An aspartate on a helix of ParE, the toxin of a Bacteroidota parDE toxin-antitoxin system, sat within an acidic stretch beside a patch of tyrosines and leucines. A nanobody was modelled across this surface and edited trial by trial.

The target: MEEESSYVVDITPEGETYYYDLLKYLYSTHSEESADRKSDEILDMALSLDKMPNRGSDEDKLAFLGVGHKYLLYEVTTRKTIKIIYFIDNSAKMVYVTDFFPTEMDDSRIEERNQ

The starting nanobody: QVQLVESGGGLVQAGGSLRLSCAASGRRITILIFGWFRQAQGKEREFVATIKLIPGKTYYTNSVKGRFTISRDDATNTVYLQMNSLKPEDTAIYYCAAGRLKRNKNPDEPENYLYWGQGTQVTVSS

A model of the two together, with the target as the first chain:
């Protein structure tokens, strides 16, 4: 049996908290149908990191940690995007999703949320 | 892995009340809905109620509307089913289930639910 190159995606406790906060925002600012769709798409995008997780962009705000954080972008609207922030443990074949960060926030908040 | 444990079942007279509890252990972000299903002897499992954890919206099968209330305690990660004005027709094994609502699916569809409890018996005597 050939080895799979799949990773296990784990959303950290902090990542879960941020995801729930994002959902509260979506339901407060969008129709139920739109919020349902967007929440599903965001989570699916995070879980899609089980394949080819190196495709994300480097998160320079977290480079000082030496972990190698990356992100994917999800477009909520033409002016609002979400960074799905994660890092890869290649030896364990794990991807850890640590944040769902609205890019309209001050970038310094990335460091605060991911320490 | 998520585990769901139901409690609160039992024997009650028609017109009485019971409160079922479902405690979830484990941490999986993919759990965004909780539901209750039931299965009477010799019948197929049927939908009873579901709650979206965010924003808290609830859905019920028609036969229980106005009598049953689903709710959640965020602090304890526990979901409840308050069953009032019970009828003999409510007699069944009640299953807690958890998952997430997929696009283009209704809350009553079992495919939304990835995790299932072992069930708790509710018996309503006439």
């Amino acid at each position: 049996m050939e080895e799979e190159s799949s990773y296990v995606v784990d959303i950290t406790p902090e990542g879960e908290t941020y995801y729930y906060d994002l959902l509260k925002y979506l339901y407060s600012t969008h129709s139920e149908e739109s919020a349902d769709r967007k929440s599903d798409e965001i989570l699916d995008m995070a879980l899609s990191l089980d394949k080819m997780p190196n495709r994300g962009s480097d998160e320079d705000k977290l480079a000082f940690l030496g972990v190698g954080h990356k992100y994917l972008l999800y477009e909520v609207t033409t002016r609002k995007t979400i960074k799905i922030i994660y890092f890869i443990d290649n030896s364990a074949k794990m991807v850890y999703v640590t944040d769902f960060f609205p890019t309209e926030m001050d970038d310094s908040r990335i460091e605060e949320r991911n320490q | 892995q998520v585990q769901l444990v139901e409690s609160g079942g039992g024997l009650v007279q028609a017109g009485g009340s019971l409160r079922l509890s479902c405690a979830a252990s484990g941490r999986r972000i993919t759990i965004l809905i909780f539901g209750w299903f039931r299965q009477a002897q010799g019948k197929e499992r049927e939908f009873v109620a579901t709650i979206k954890l965010i924003p808290g919206k609830t859905y019920y099968t028609n036969s229980v509307k106005g009598r049953f209330t689903i709710s959640r305690d965020d602090a304890t990660n526990t979901v409840y089913l308050q069953m009032n004005s019970l009828k003999p027709e409510d007699t069944a094994i009640y299953y807690c289930a958890a998952g997430r609502l997929k696009r283009n699916k209704n809350p009553d569809e079992p495919e939304n639910y990835l995790y299932w409890g072992q069930g708790t018996q509710v018996t309503v005597s006439s």

That aspartate was D40, with residues numbered sequentially along each chain rather than by an antibody scheme. Each trial was compared with the parent sequence, meaning the best design up to that point. The structures and binding effects are all model predictions, and experiments might disagree.

## Trial 1: K52F

When K52F was introduced into CDR2, predicted binding became much looser. The lysine had formed salt bridges with the target's E32 and D36, whereas the variant could not be placed reliably. Phenylalanine probably left those acids without a countercharge.

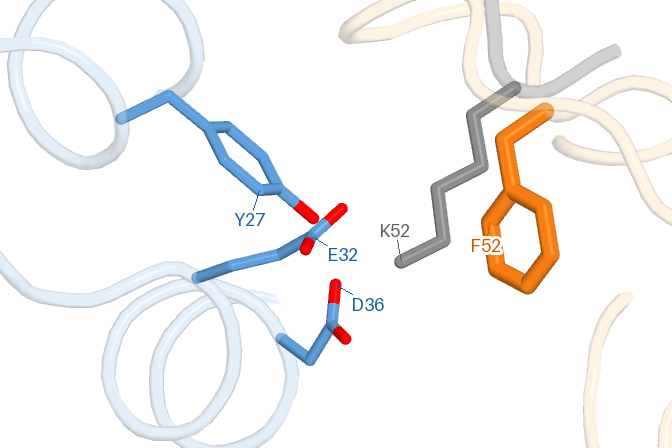
K52F beside target Y27, E32 and D36, with the old side chain gray, the new one orange and target residues blue. Throughout, dashed lines are the polar contacts of just the one model drawn; the text counts only contacts that most of the models share.

## Trial 2: I54S

With I54S in CDR2, predicted binding went down. Isoleucine had rested against the target's Y20, L23, K24 and Y27. The variant's position was uncertain, but a small, polar serine would be expected to cover this largely hydrophobic patch poorly.

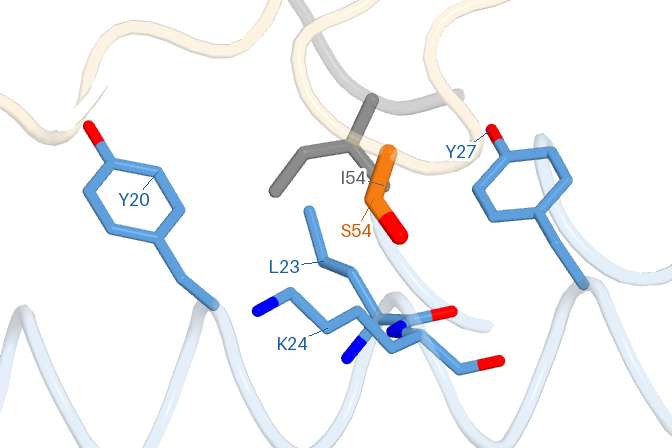
I54S with target Y20, L23, K24 and Y27.

## Trial 3: I54L and P55Y

After I54L and P55Y, the complex was predicted to form far less readily. Both original residues had touched the target's Y27, and no dependable arrangement emerged without them. Altered branching or added bulk may have spoiled the fit, though neither replacement could be blamed alone.

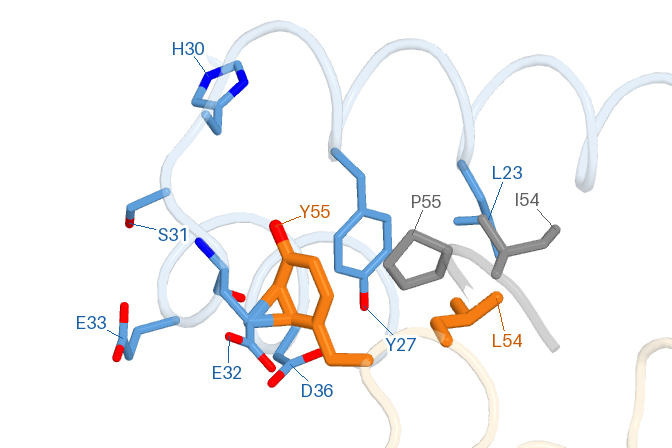
I54L and P55Y among target residues including L23, Y27 and E32.

## Trial 4: P55V and R103S

The form carrying P55V and R103S performed on a par with the parent sequence in the predictions. Valine only grazed the target's Y27 and E32, while serine in CDR3 gave up salt bridges to D40 and D44. The binder's K102 picked up a bridge to D44, which may have compensated. Neither replacement was kept.

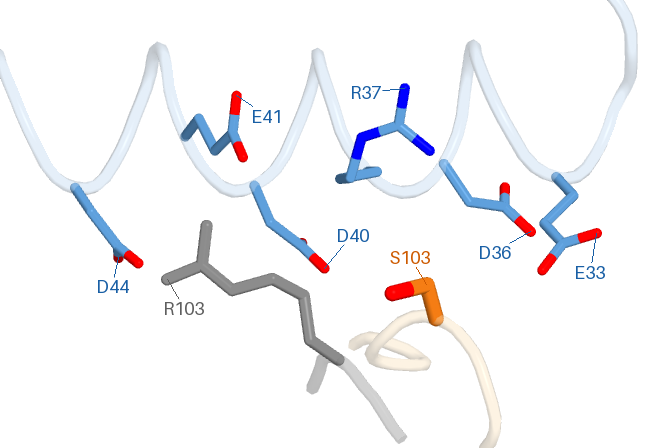
R103S near target D36, R37, D40 and D44.

## Trial 5: P55F

There was reason to expect that P55F made binding weaker. Proline had leaned on the target's Y27, and the variant found no convincing placement. The aromatic ring may have been too large for this spot.

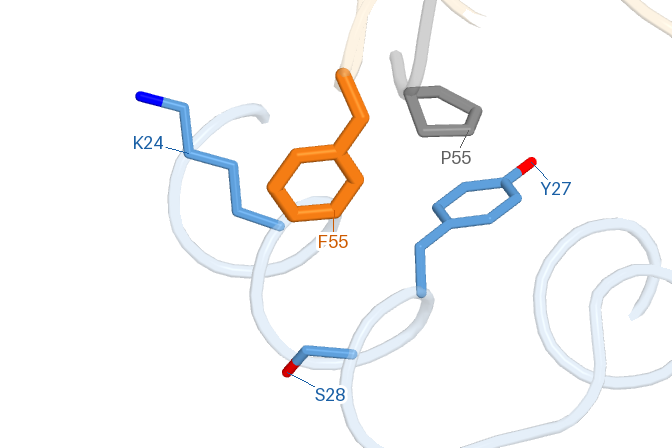
P55F with target K24, Y27 and S28.

## Trial 6: R100Y

Introducing R100Y into CDR3 gave looser modelled binding. Arginine had paired with the target's D40 and D44 while lying against L43. The new contacts were unresolved, but tyrosine lacks the positive charge that probably suited those acids.

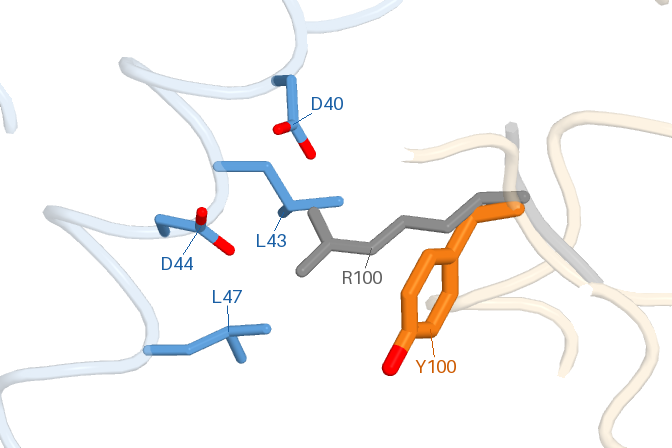
R100Y laid onto the parent sequence's pose, with target D40, L43, D44 and L47.

## Trial 7: L32Y and Y59H

With L32Y in CDR1 and Y59H in CDR2, computed binding fell sharply. Leucine had nestled against the target's Y19, Y20 and L23, and the binder's Y59 had hydrogen-bonded to target E32. The variant lacked a reliable pose, so crowding at the first site and a lost bond at the second both remained possible causes.

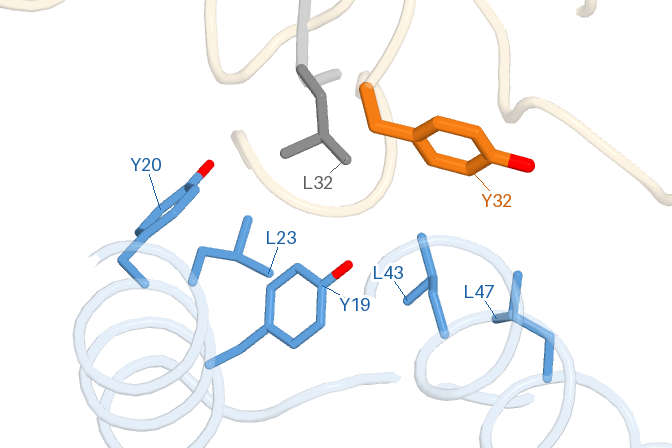
L32Y among target Y19, Y20, L23, L43 and L47.

## Trial 8: R27N and P55V

Once the binder took on R27N and P55V, the complex was expected to form about as readily as before. In CDR1, arginine and asparagine alike only brushed the target around E16, while valine preserved proline's contact with target Y27. Gains and losses elsewhere may have cancelled out: the binder's R100 acquired a hydrogen bond to Y19, for example, as its Y59 lost the bond to E32. The parent sequence stayed.

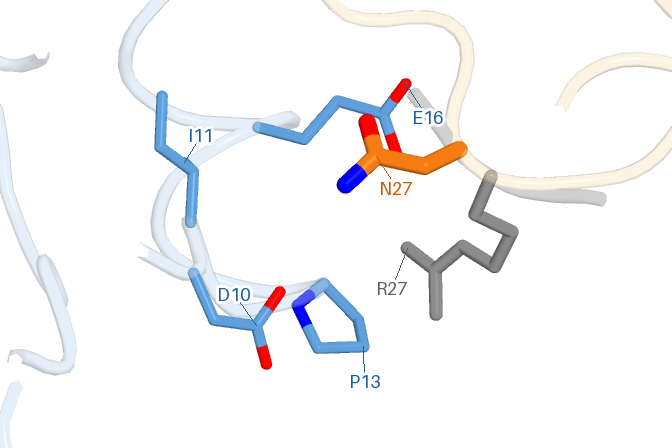
R27N near target D10, I11, P13 and E16.

## Trial 9: R27S and P55I

Against the target, the R27S and P55I form was predicted to perform much like the parent sequence. Serine made no lasting contact where arginine had made little. Isoleucine reached the target's E32 as well as Y27, suggesting room for a branched aliphatic side chain. With no clear benefit, the pair was dropped.

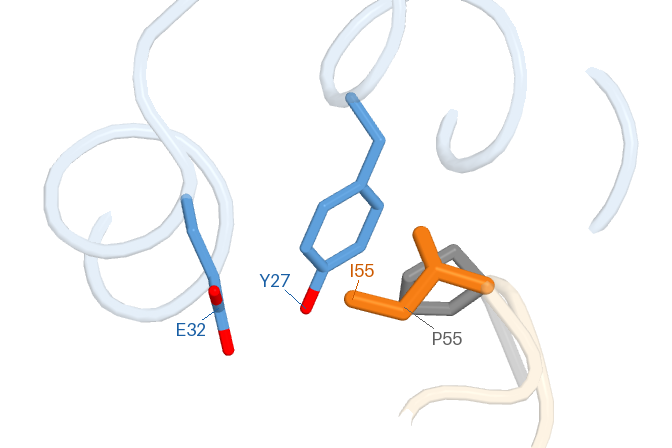
P55I with target Y27 and E32.

## Trial 10: P55Y and R100A

P55Y together with R100A was expected to make binding much weaker. Proline had met the target's Y27 and arginine its D40 and D44, but the variant had no trustworthy placement. Added bulk and lost charge may both have contributed, as the earlier single replacements at these positions suggested.

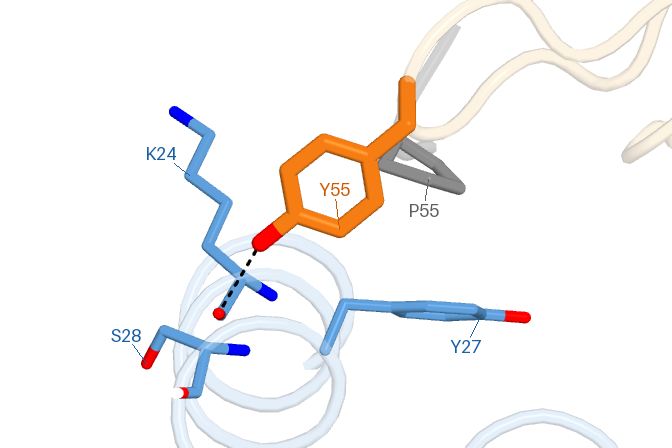
P55Y beside target K24, Y27 and S28.

## Trial 11: L101G

When L101G entered CDR3, predicted binding loosened. Leucine had only skimmed the target's D36 and D40, and the variant's pose was uncertain, so contacts did not explain the drop. Glycine may have made the loop too flexible.

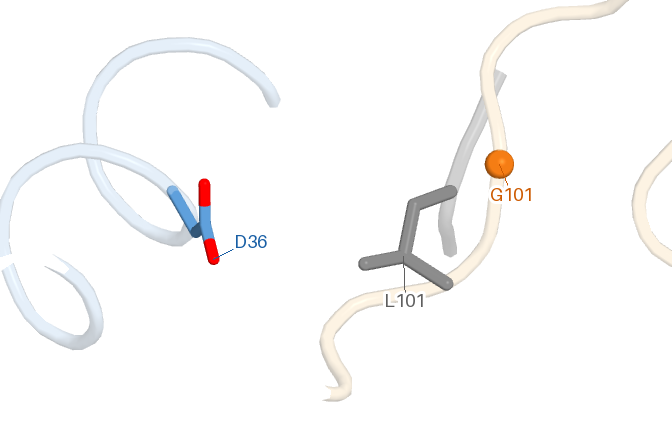
L101G with target D36.

## Trial 12: T30D

With T30D in CDR1, predicted binding went up. Threonine had lightly touched the target's L43, and aspartate held no stable contact, leaving no direct explanation.

The effect may have been indirect. In CDR3, L101 settled against target D36, and R103 gained contact with R37 and a backbone hydrogen bond to D40. Meanwhile, the binder's L32 and I54 lost their contacts with L23 and Y27, respectively. T30D joined the parent sequence.

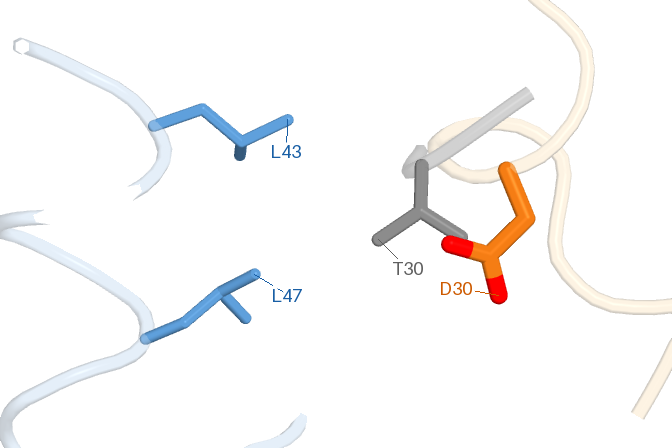
T30D near target L43 and L47.

## Trial 13: K102R

After K102R in CDR3, the complex was predicted to form more readily. In the parent sequence, lysine had formed a salt bridge with the target's D40. Arginine kept that bridge, lay against D40 and also paired with D44, probably because its broad, charged tip could span acids one helical turn apart. K102R was carried forward alongside T30D.

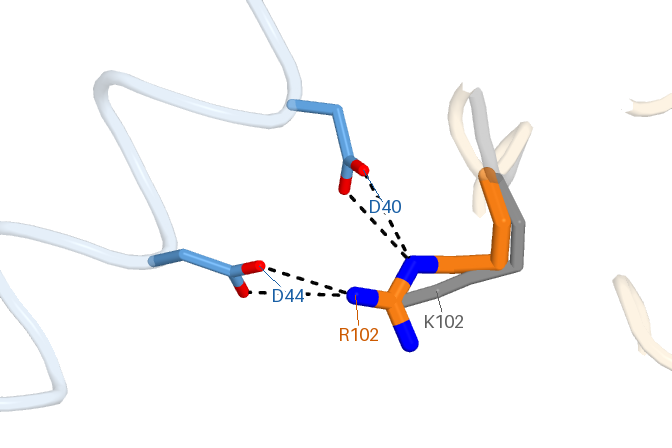
K102R with target D40 and D44.

## Trial 14: I29V and K105F

The form with I29V in CDR1 and K105F in CDR3 performed better than the parent sequence in the predictions. The smaller valine retained contact with the target's I11, Y19 and L43 but let go of E16 and Y20. Phenylalanine just brushed target D36, where lysine had held no steady contact.

Elsewhere, the binder's L101 traded D36 for L23 and Y27, more natural partners for a leucine, although its R102 lost the bridge to D44. That repacking may explain the gain, but neither replacement could be credited separately. Both were kept.

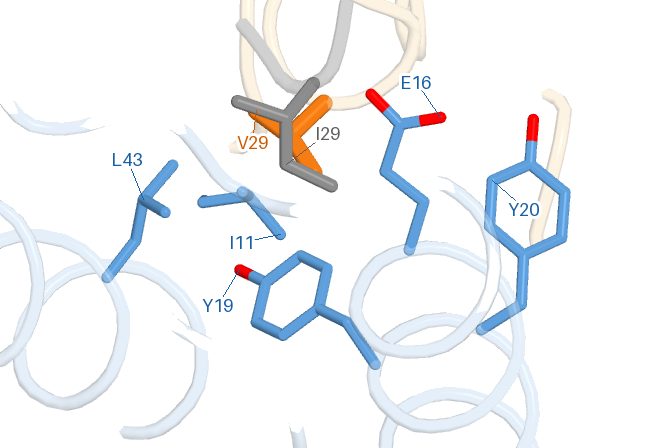
I29V among target I11, E16, Y19, Y20 and L43.

## Trial 15: I54V and R103P

There was reason to expect that I54V with R103P made binding weaker. Valine kept isoleucine's contacts and added the target's Y27. Proline still touched target R37 and D40, but lost arginine's salt bridges to D40 and D44 and its backbone hydrogen bond to D40.

Since serine had been tolerated here in an earlier pair, proline's rigid backbone and missing amide hydrogen may have mattered beyond the lost charge. A cost from I54V could not be excluded, and neither replacement was retained.

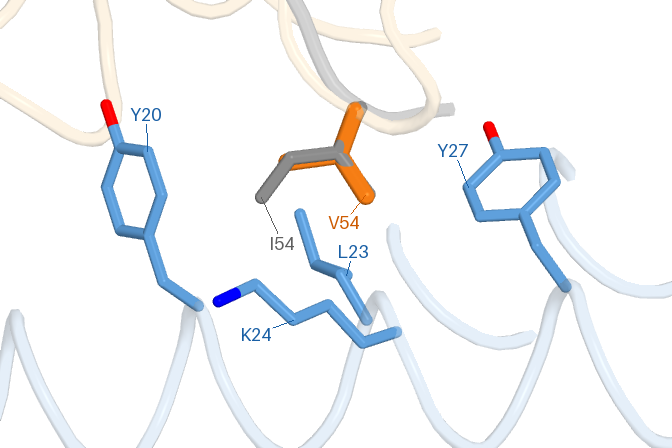
I54V with target Y20, L23, K24 and Y27.

## What the predictions favored

The best design carried I29V, T30D, K102R and K105F. It had a confidently modelled interface and was predicted to bind far better than the starting nanobody.

Its sequence: QVQLVESGGGLVQAGGSLRLSCAASGRRVDILIFGWFRQAQGKEREFVATIKLIPGKTYYTNSVKGRFTISRDDATNTVYLQMNSLKPEDTAIYYCAAGRLRRNFNPDEPENYLYWGQGTQVTVSS

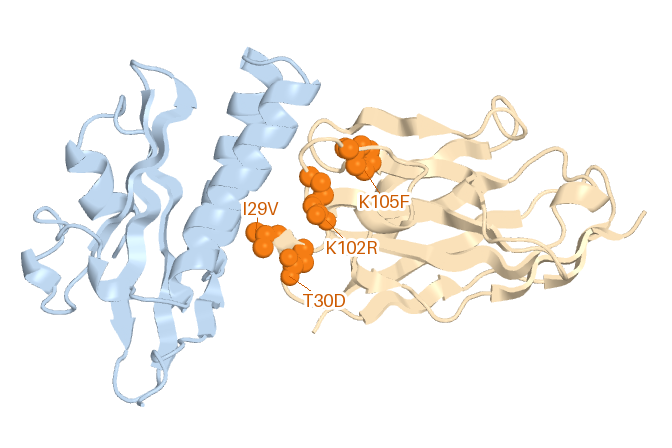
The whole final complex, with the target pale blue, the binder pale orange and side chains that differ from the start as orange spheres.

The predictions favored positive side chains facing the target's acids. The binder's K52 paired with E32 and D36, supported at E32 by K57 and Y59, while its R100 and R103 met D40 and D44. Arginine also beat lysine at binder position 102, although its bridge to D44 did not persist.

The neighboring hydrophobic surface suited aliphatic side chains: binder V29 against I11, Y19 and L43, binder L32 and I54 around Y20, and binder L101 against L23 and Y27. Proline at position 55 fitted beside target Y27, with valine or isoleucine tolerated in paired replacements. Aspartate at position 30 helped without a steady contact of its own.

In the binder, the predictions argued against trading K52 or R100 for a neutral aromatic, shrinking I54 to serine or L101 to glycine, and putting an aromatic ring at position 55. Tyrosine at 32, histidine at 59 and proline at 103 also deserved caution, though each was tried only alongside another replacement.